User: How can a binder grip a surface where acidic side chains crowd along a helix, beside strands bearing hydrophobic groups? The target is a type II toxin-antitoxin system HicB family antitoxin from Bacillota, possibly one domain of it, and the binder is a nanobody.

Target: MRYRKYIGTVEFSGEDNCFFGKVIGIKSLLSYEGKFMEDLKKDFQCVVDDYLEDCKERGVTPEQPYNEFLDV

Starting nanobody: EVQLVESGGRLVRTGGSLRLSCAASGFIDIIHKMGWFRQAPGKEREVVAAINRRGFPMWHADFVKGRFTISRDNAKNTVYLQMNSLKPEDTAVYYCAARPFYGRPFEYKYWGQGTQVTVSS

Model: It has to cover nonpolar surface while compensating any charges it takes out of water. All structures and outcomes here are computed, and none is measured. Numbering runs sequentially along each chain, without an antibody scheme.

User: Each trial mutates the running best, initially the starting nanobody. True or false: H32G+R99P+G103F changes binding very little.

Model: False; predicted binding deteriorates. Beforehand, binder H32 hydrogen-bonds to target D43 and D50, R99 to target S31, and the G103 backbone to target L29 and S31. The variant cannot be placed reliably, and no single mutation can be blamed.

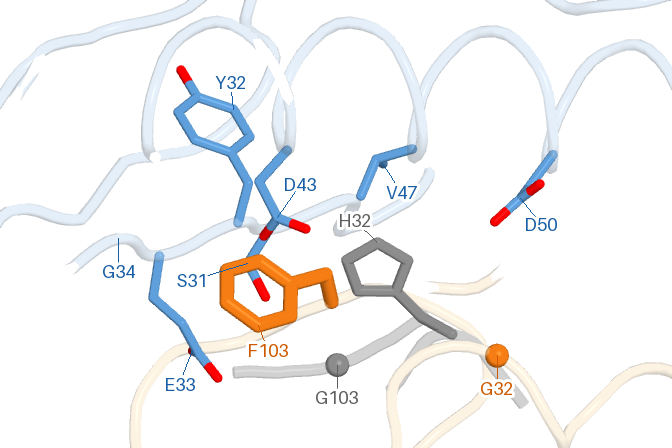
G103F and H32G, overlaid on the earlier pose near target S31, D43 and D50, with old side chains gray, new ones orange and target residues blue. The close-ups each come from a single predicted structure, whose polar contacts are dashed; the description keeps to bonds found in a majority of the models.

User: Report the expected binding outcome of F101Y.

Model: Likely comparable to the running best. Either ring at this CDR3 position rests against target L30, D50, Y51 and D54. Tyrosine adds a hydrogen bond to D54, perhaps only repaying the cost of taking its hydroxyl out of water. F101 stays.

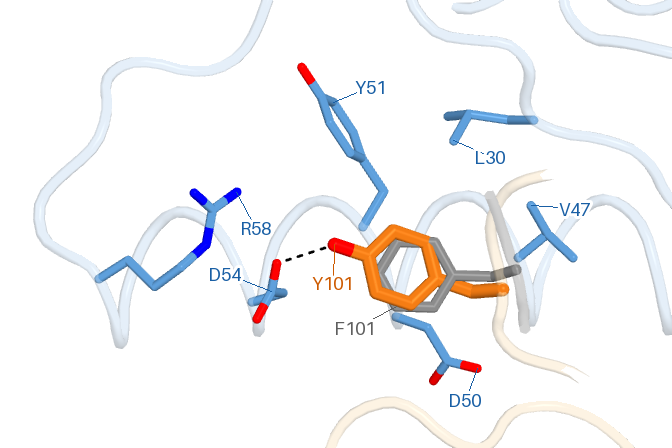
F101Y beside target L30, D50, Y51 and D54.

User: What is the expected affinity change for N52Y+Y102E+P105T?

Model: A predicted decrease. Originally, binder N52 touches target C46, P105 meets target F20 and S31, and Y102 lies against target S28, L30 and Y51 while hydrogen-bonding to D54. Glutamate near that aspartate could be repelled, but the variant has no dependable structure to separate the three effects.

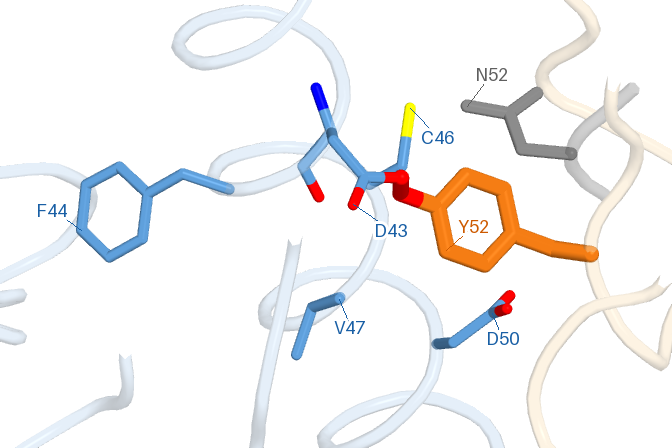
N52Y near target D43, C46 and V47.

User: Would D29R bind less well than the running best?

Model: No, it is predicted to bind better. In CDR1, aspartate sits near the like charge of target E57. Arginine rests against E57 and forms a salt bridge with target D54, which apparently outweighs having target R58 nearby. D29R is carried forward.

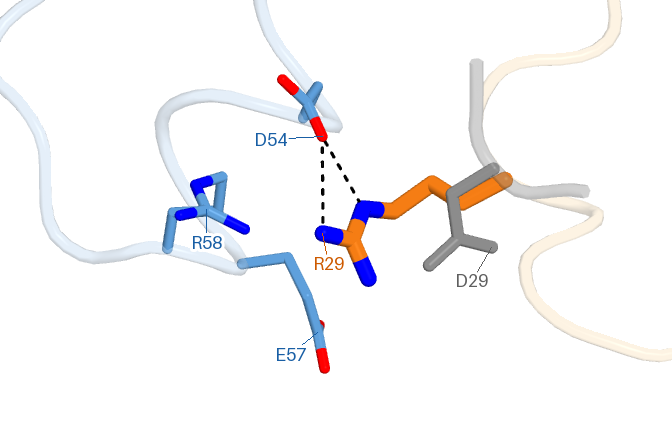
D29R with target D54, E57 and R58.

User: Real talk, is R53N+G103F+P105R bad news for binding?

Model: Yes, predicted binding suffers. Binder position 53 trades a salt bridge with target D50 for a hydrogen bond, and 103 loses its backbone bond to target L29. The new R105 pairs with target D16, so gaining a salt bridge does not guarantee an overall gain.

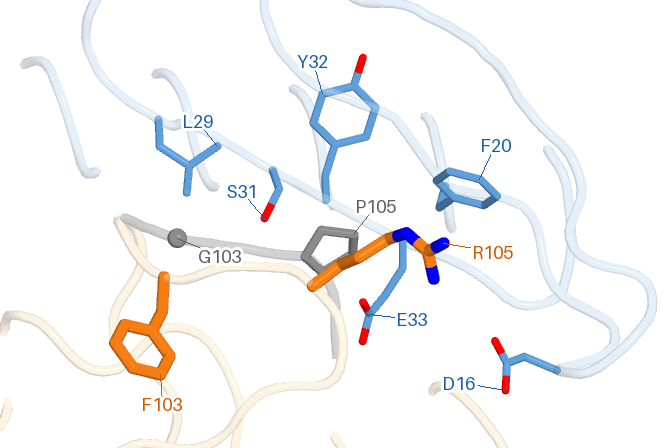
P105R and G103F near target D16, F20, L29 and S31.

User: Does P57N make the association less stable?

Model: No, modelled stability is about the same. This CDR2 proline touches target D39, whereas asparagine hydrogen-bonds to the backbone of target E33. Binder Y102 meanwhile loses packing, possibly cancelling any benefit. P57 stays.

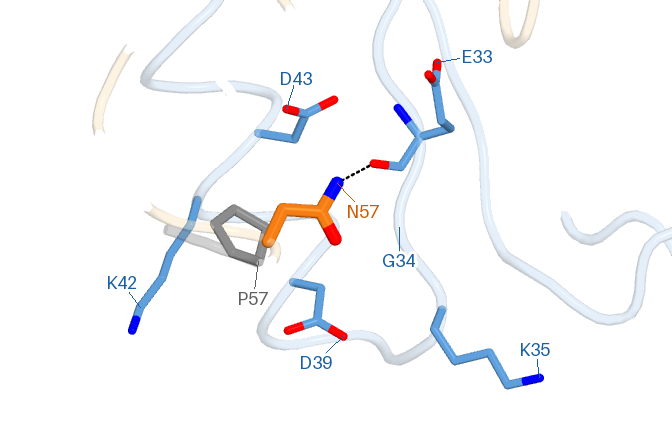
P57N beside target E33 and D39.

User: True or false: R29Y+R54L+F101N changes binding very little.

Model: False; predicted binding deteriorates sharply. The mutations remove the charges that pair binder R29 with target D54 and binder R54 with target D50 and E53, along with the ring lying against target Y51. Any of these could matter, and the variant's placement is too uncertain to say which.

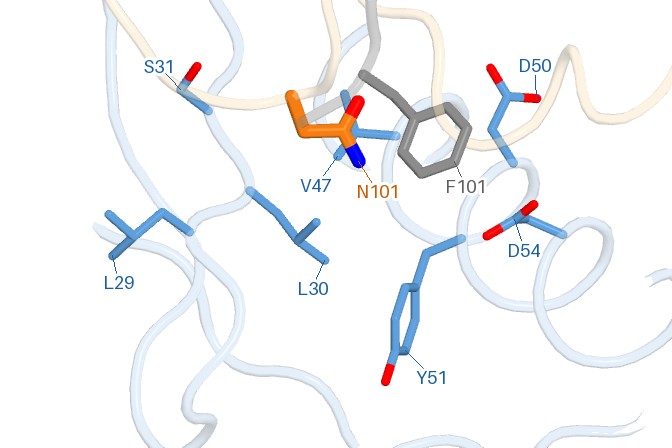
F101N near target D50, Y51 and D54.

User: Report the expected binding outcome of G103W.

Model: Likely impaired. The CDR3 backbone keeps its hydrogen bond to target S31 but loses the one to target L29, as it does with phenylalanine here. Neighboring binder Y102 also loses contact with target S28 and L30. Glycine probably allows a close approach that bulky residues prevent.

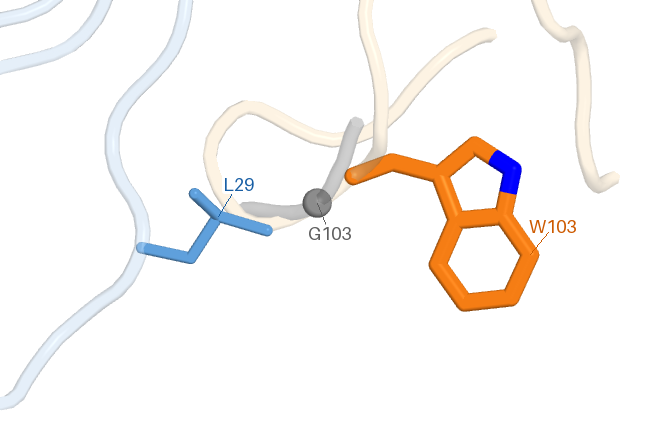
G103W beside target L29.

User: What is the expected affinity change for F106N?

Model: A large predicted decrease. This CDR3 phenylalanine covers target D16, C18, F20 and E33, and with asparagine no trustworthy pose emerges. A small polar amide presumably cannot replace a ring over the nonpolar C18 and F20.

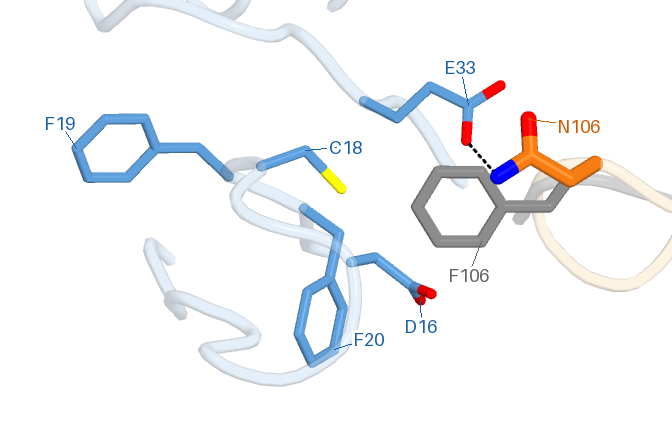
F106N near target D16, C18, F20 and E33.

User: Would R99Y bind less well than the running best?

Model: Yes, less well in the prediction. In CDR3, arginine hydrogen-bonds to target S31 and forms a salt bridge with target E33. Tyrosine offers only a hydrogen bond to E33, and binder K33 loses its hold on that glutamate too. The acid seems to need positive partners.

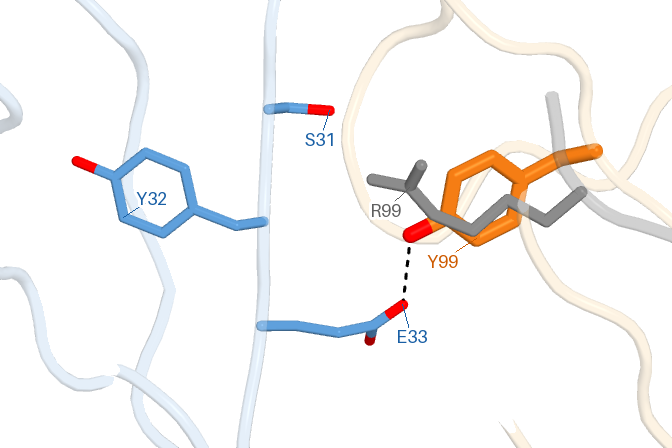
R99Y with target S31, Y32 and E33.

User: Real talk, is P57Y bad news for binding?

Model: No, the prediction is neutral. Tyrosine keeps the contact with target D39 and adds a hydrogen bond to the backbone of target K35, while binder N52 and R53 lose packing. Position 57 appears tolerant, and proline stays.

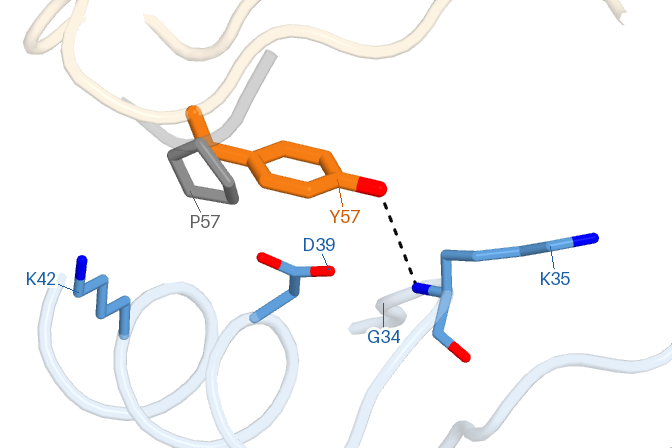
P57Y beside target K35 and D39.

User: Does F101H make the association less stable?

Model: Yes, it is computed to be less stable. Histidine touches target D50, Y51 and D54 just as phenylalanine does, so those contacts do not explain the drop. Its greater polarity may contribute, as may the loss of the salt bridge between binder R54 and target D50.

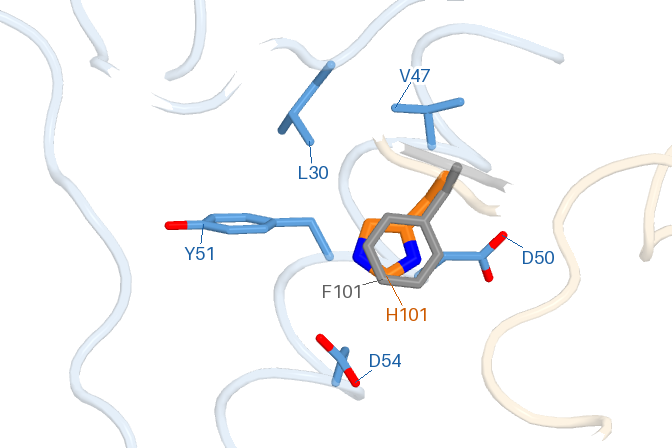
F101H near target D50, Y51 and D54.

User: True or false: F56A+F101I+R104P changes binding very little.

Model: False; predicted binding improves greatly. Binder position 56 gives up contact with target K42, 101 keeps target D50 and Y51 but leaves D54, and 104 settles against target L29, which it previously only grazed. Binder Y102 gains contacts with target D54 and R58, although binder R54 loses its salt bridges. These shifts do not clearly explain so large a gain. All three mutations are carried forward.

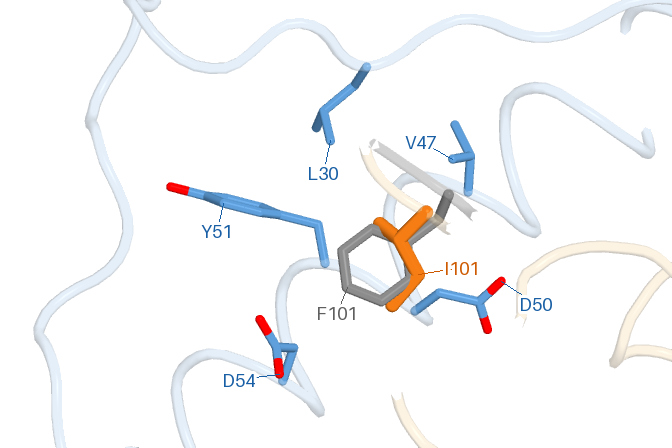
F101I near target D50, Y51 and D54.

User: Report the expected binding outcome of P104R.

Model: Likely improved. Restoring arginine exchanges packing on target L29 for a backbone hydrogen bond to target S31, and binder R54 regains its bridge to target D50. This becomes the running best. The preceding gain therefore appears to come from F56A, F101I or both.

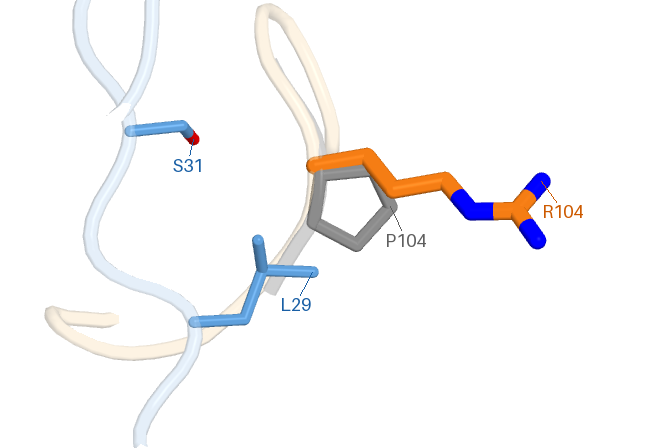
P104R beside target L29 and S31.

User: What is the expected affinity change for R104L?

Model: A predicted decrease. Like proline, leucine leans on target L29 and lacks the backbone bond to target S31. Leucine has a backbone NH, so proline's lack of one cannot explain both results. Arginine may favor a better loop shape, or its charge may suit the acidic target.

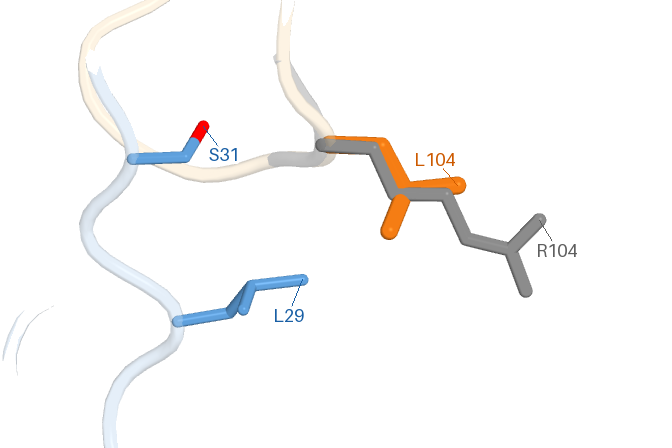
R104L beside target L29 and S31.

User: Would K33D bind less well than the running best?

Model: Yes, it is predicted to bind far less well. This CDR1 lysine bridges target E33 and D43. Aspartate loses both salt bridges and puts a negative charge near E33, probably turning attraction into repulsion.

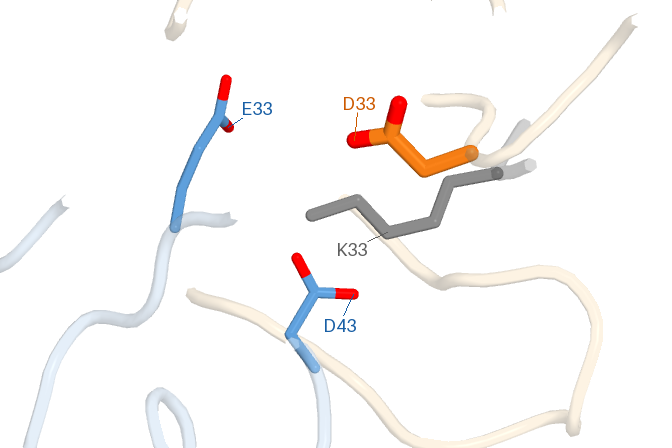
K33D with target E33 and D43.

User: Real talk, is R53H bad news for binding?

Model: Yes, predicted binding suffers badly. In CDR2, arginine lies against target D50 and pairs with its charge. Histidine, shorter and mostly neutral, hardly reaches it, and binder W59 also loses contact with target C18 and G34. Both length and charge plausibly matter.

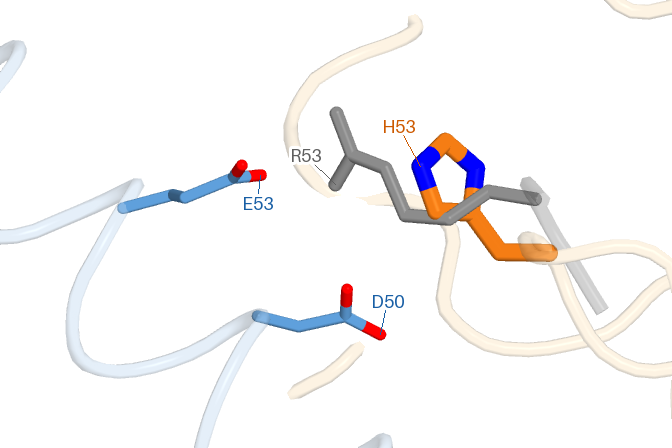
R53H near target D50 and E53.

User: Does R54K+R99N+Y102F make the association less stable?

Model: Yes, modelled stability falls. Binder position 54 switches its salt bridging from target D50 and E53 to D49, and 99 lets go of target S31 and E33. Phenylalanine at 102 keeps most of the packing but cannot hydrogen-bond to target D54. The cost of each is unresolved, and none is kept.

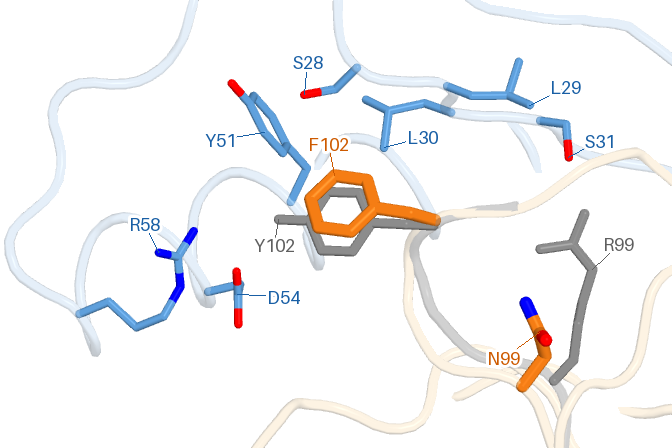
Y102F and R99N near target S28, S31, Y51 and D54.

User: Which design is best overall?

Model: The starting nanobody with D29R+F56A+F101I. It is predicted to bind far better than the start, with a confidently modelled interface.

Final nanobody: EVQLVESGGRLVRTGGSLRLSCAASGFIRIIHKMGWFRQAPGKEREVVAAINRRGAPMWHADFVKGRFTISRDNAKNTVYLQMNSLKPEDTAVYYCAARPIYGRPFEYKYWGQGTQVTVSS

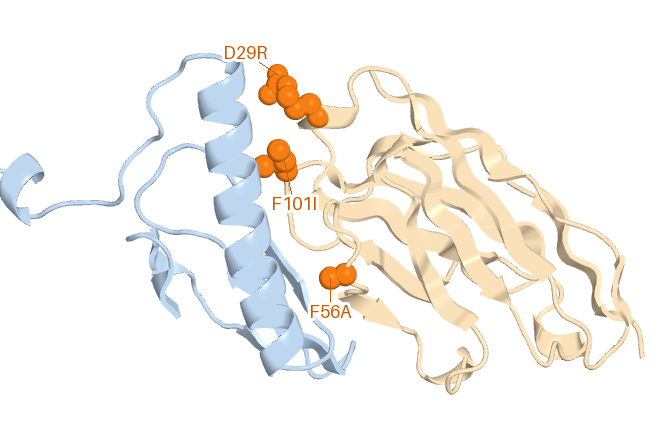
The final complex, with the target pale blue, the binder pale orange and the side chains changed by D29R+F56A+F101I as orange spheres.

User: What does this target want from a binder?

Model: The predictions favor long, positive side chains facing its acids: binder R29 at target D54, K33 at target E33 and D43, R53 at target D50, and R99 at target E33. Binder H32 and R54 also engage the acidic helix, though neither is tested alone.

In CDR3, they favor glycine at 103 for backbone bonding to target L29 and S31, arginine at 104, and phenylalanine at 106 over target C18. Binder Y102 and P105 supply further packing. The best design has isoleucine at 101 and alanine at 56, whose separate contributions are unknown, while 57 tolerates both replacements tried.

They disfavor acidic residues at binder 29 and 33, histidine at 53 or 101, tyrosine at 99, bulk at 103, proline or leucine at 104, and a small polar side chain at 106.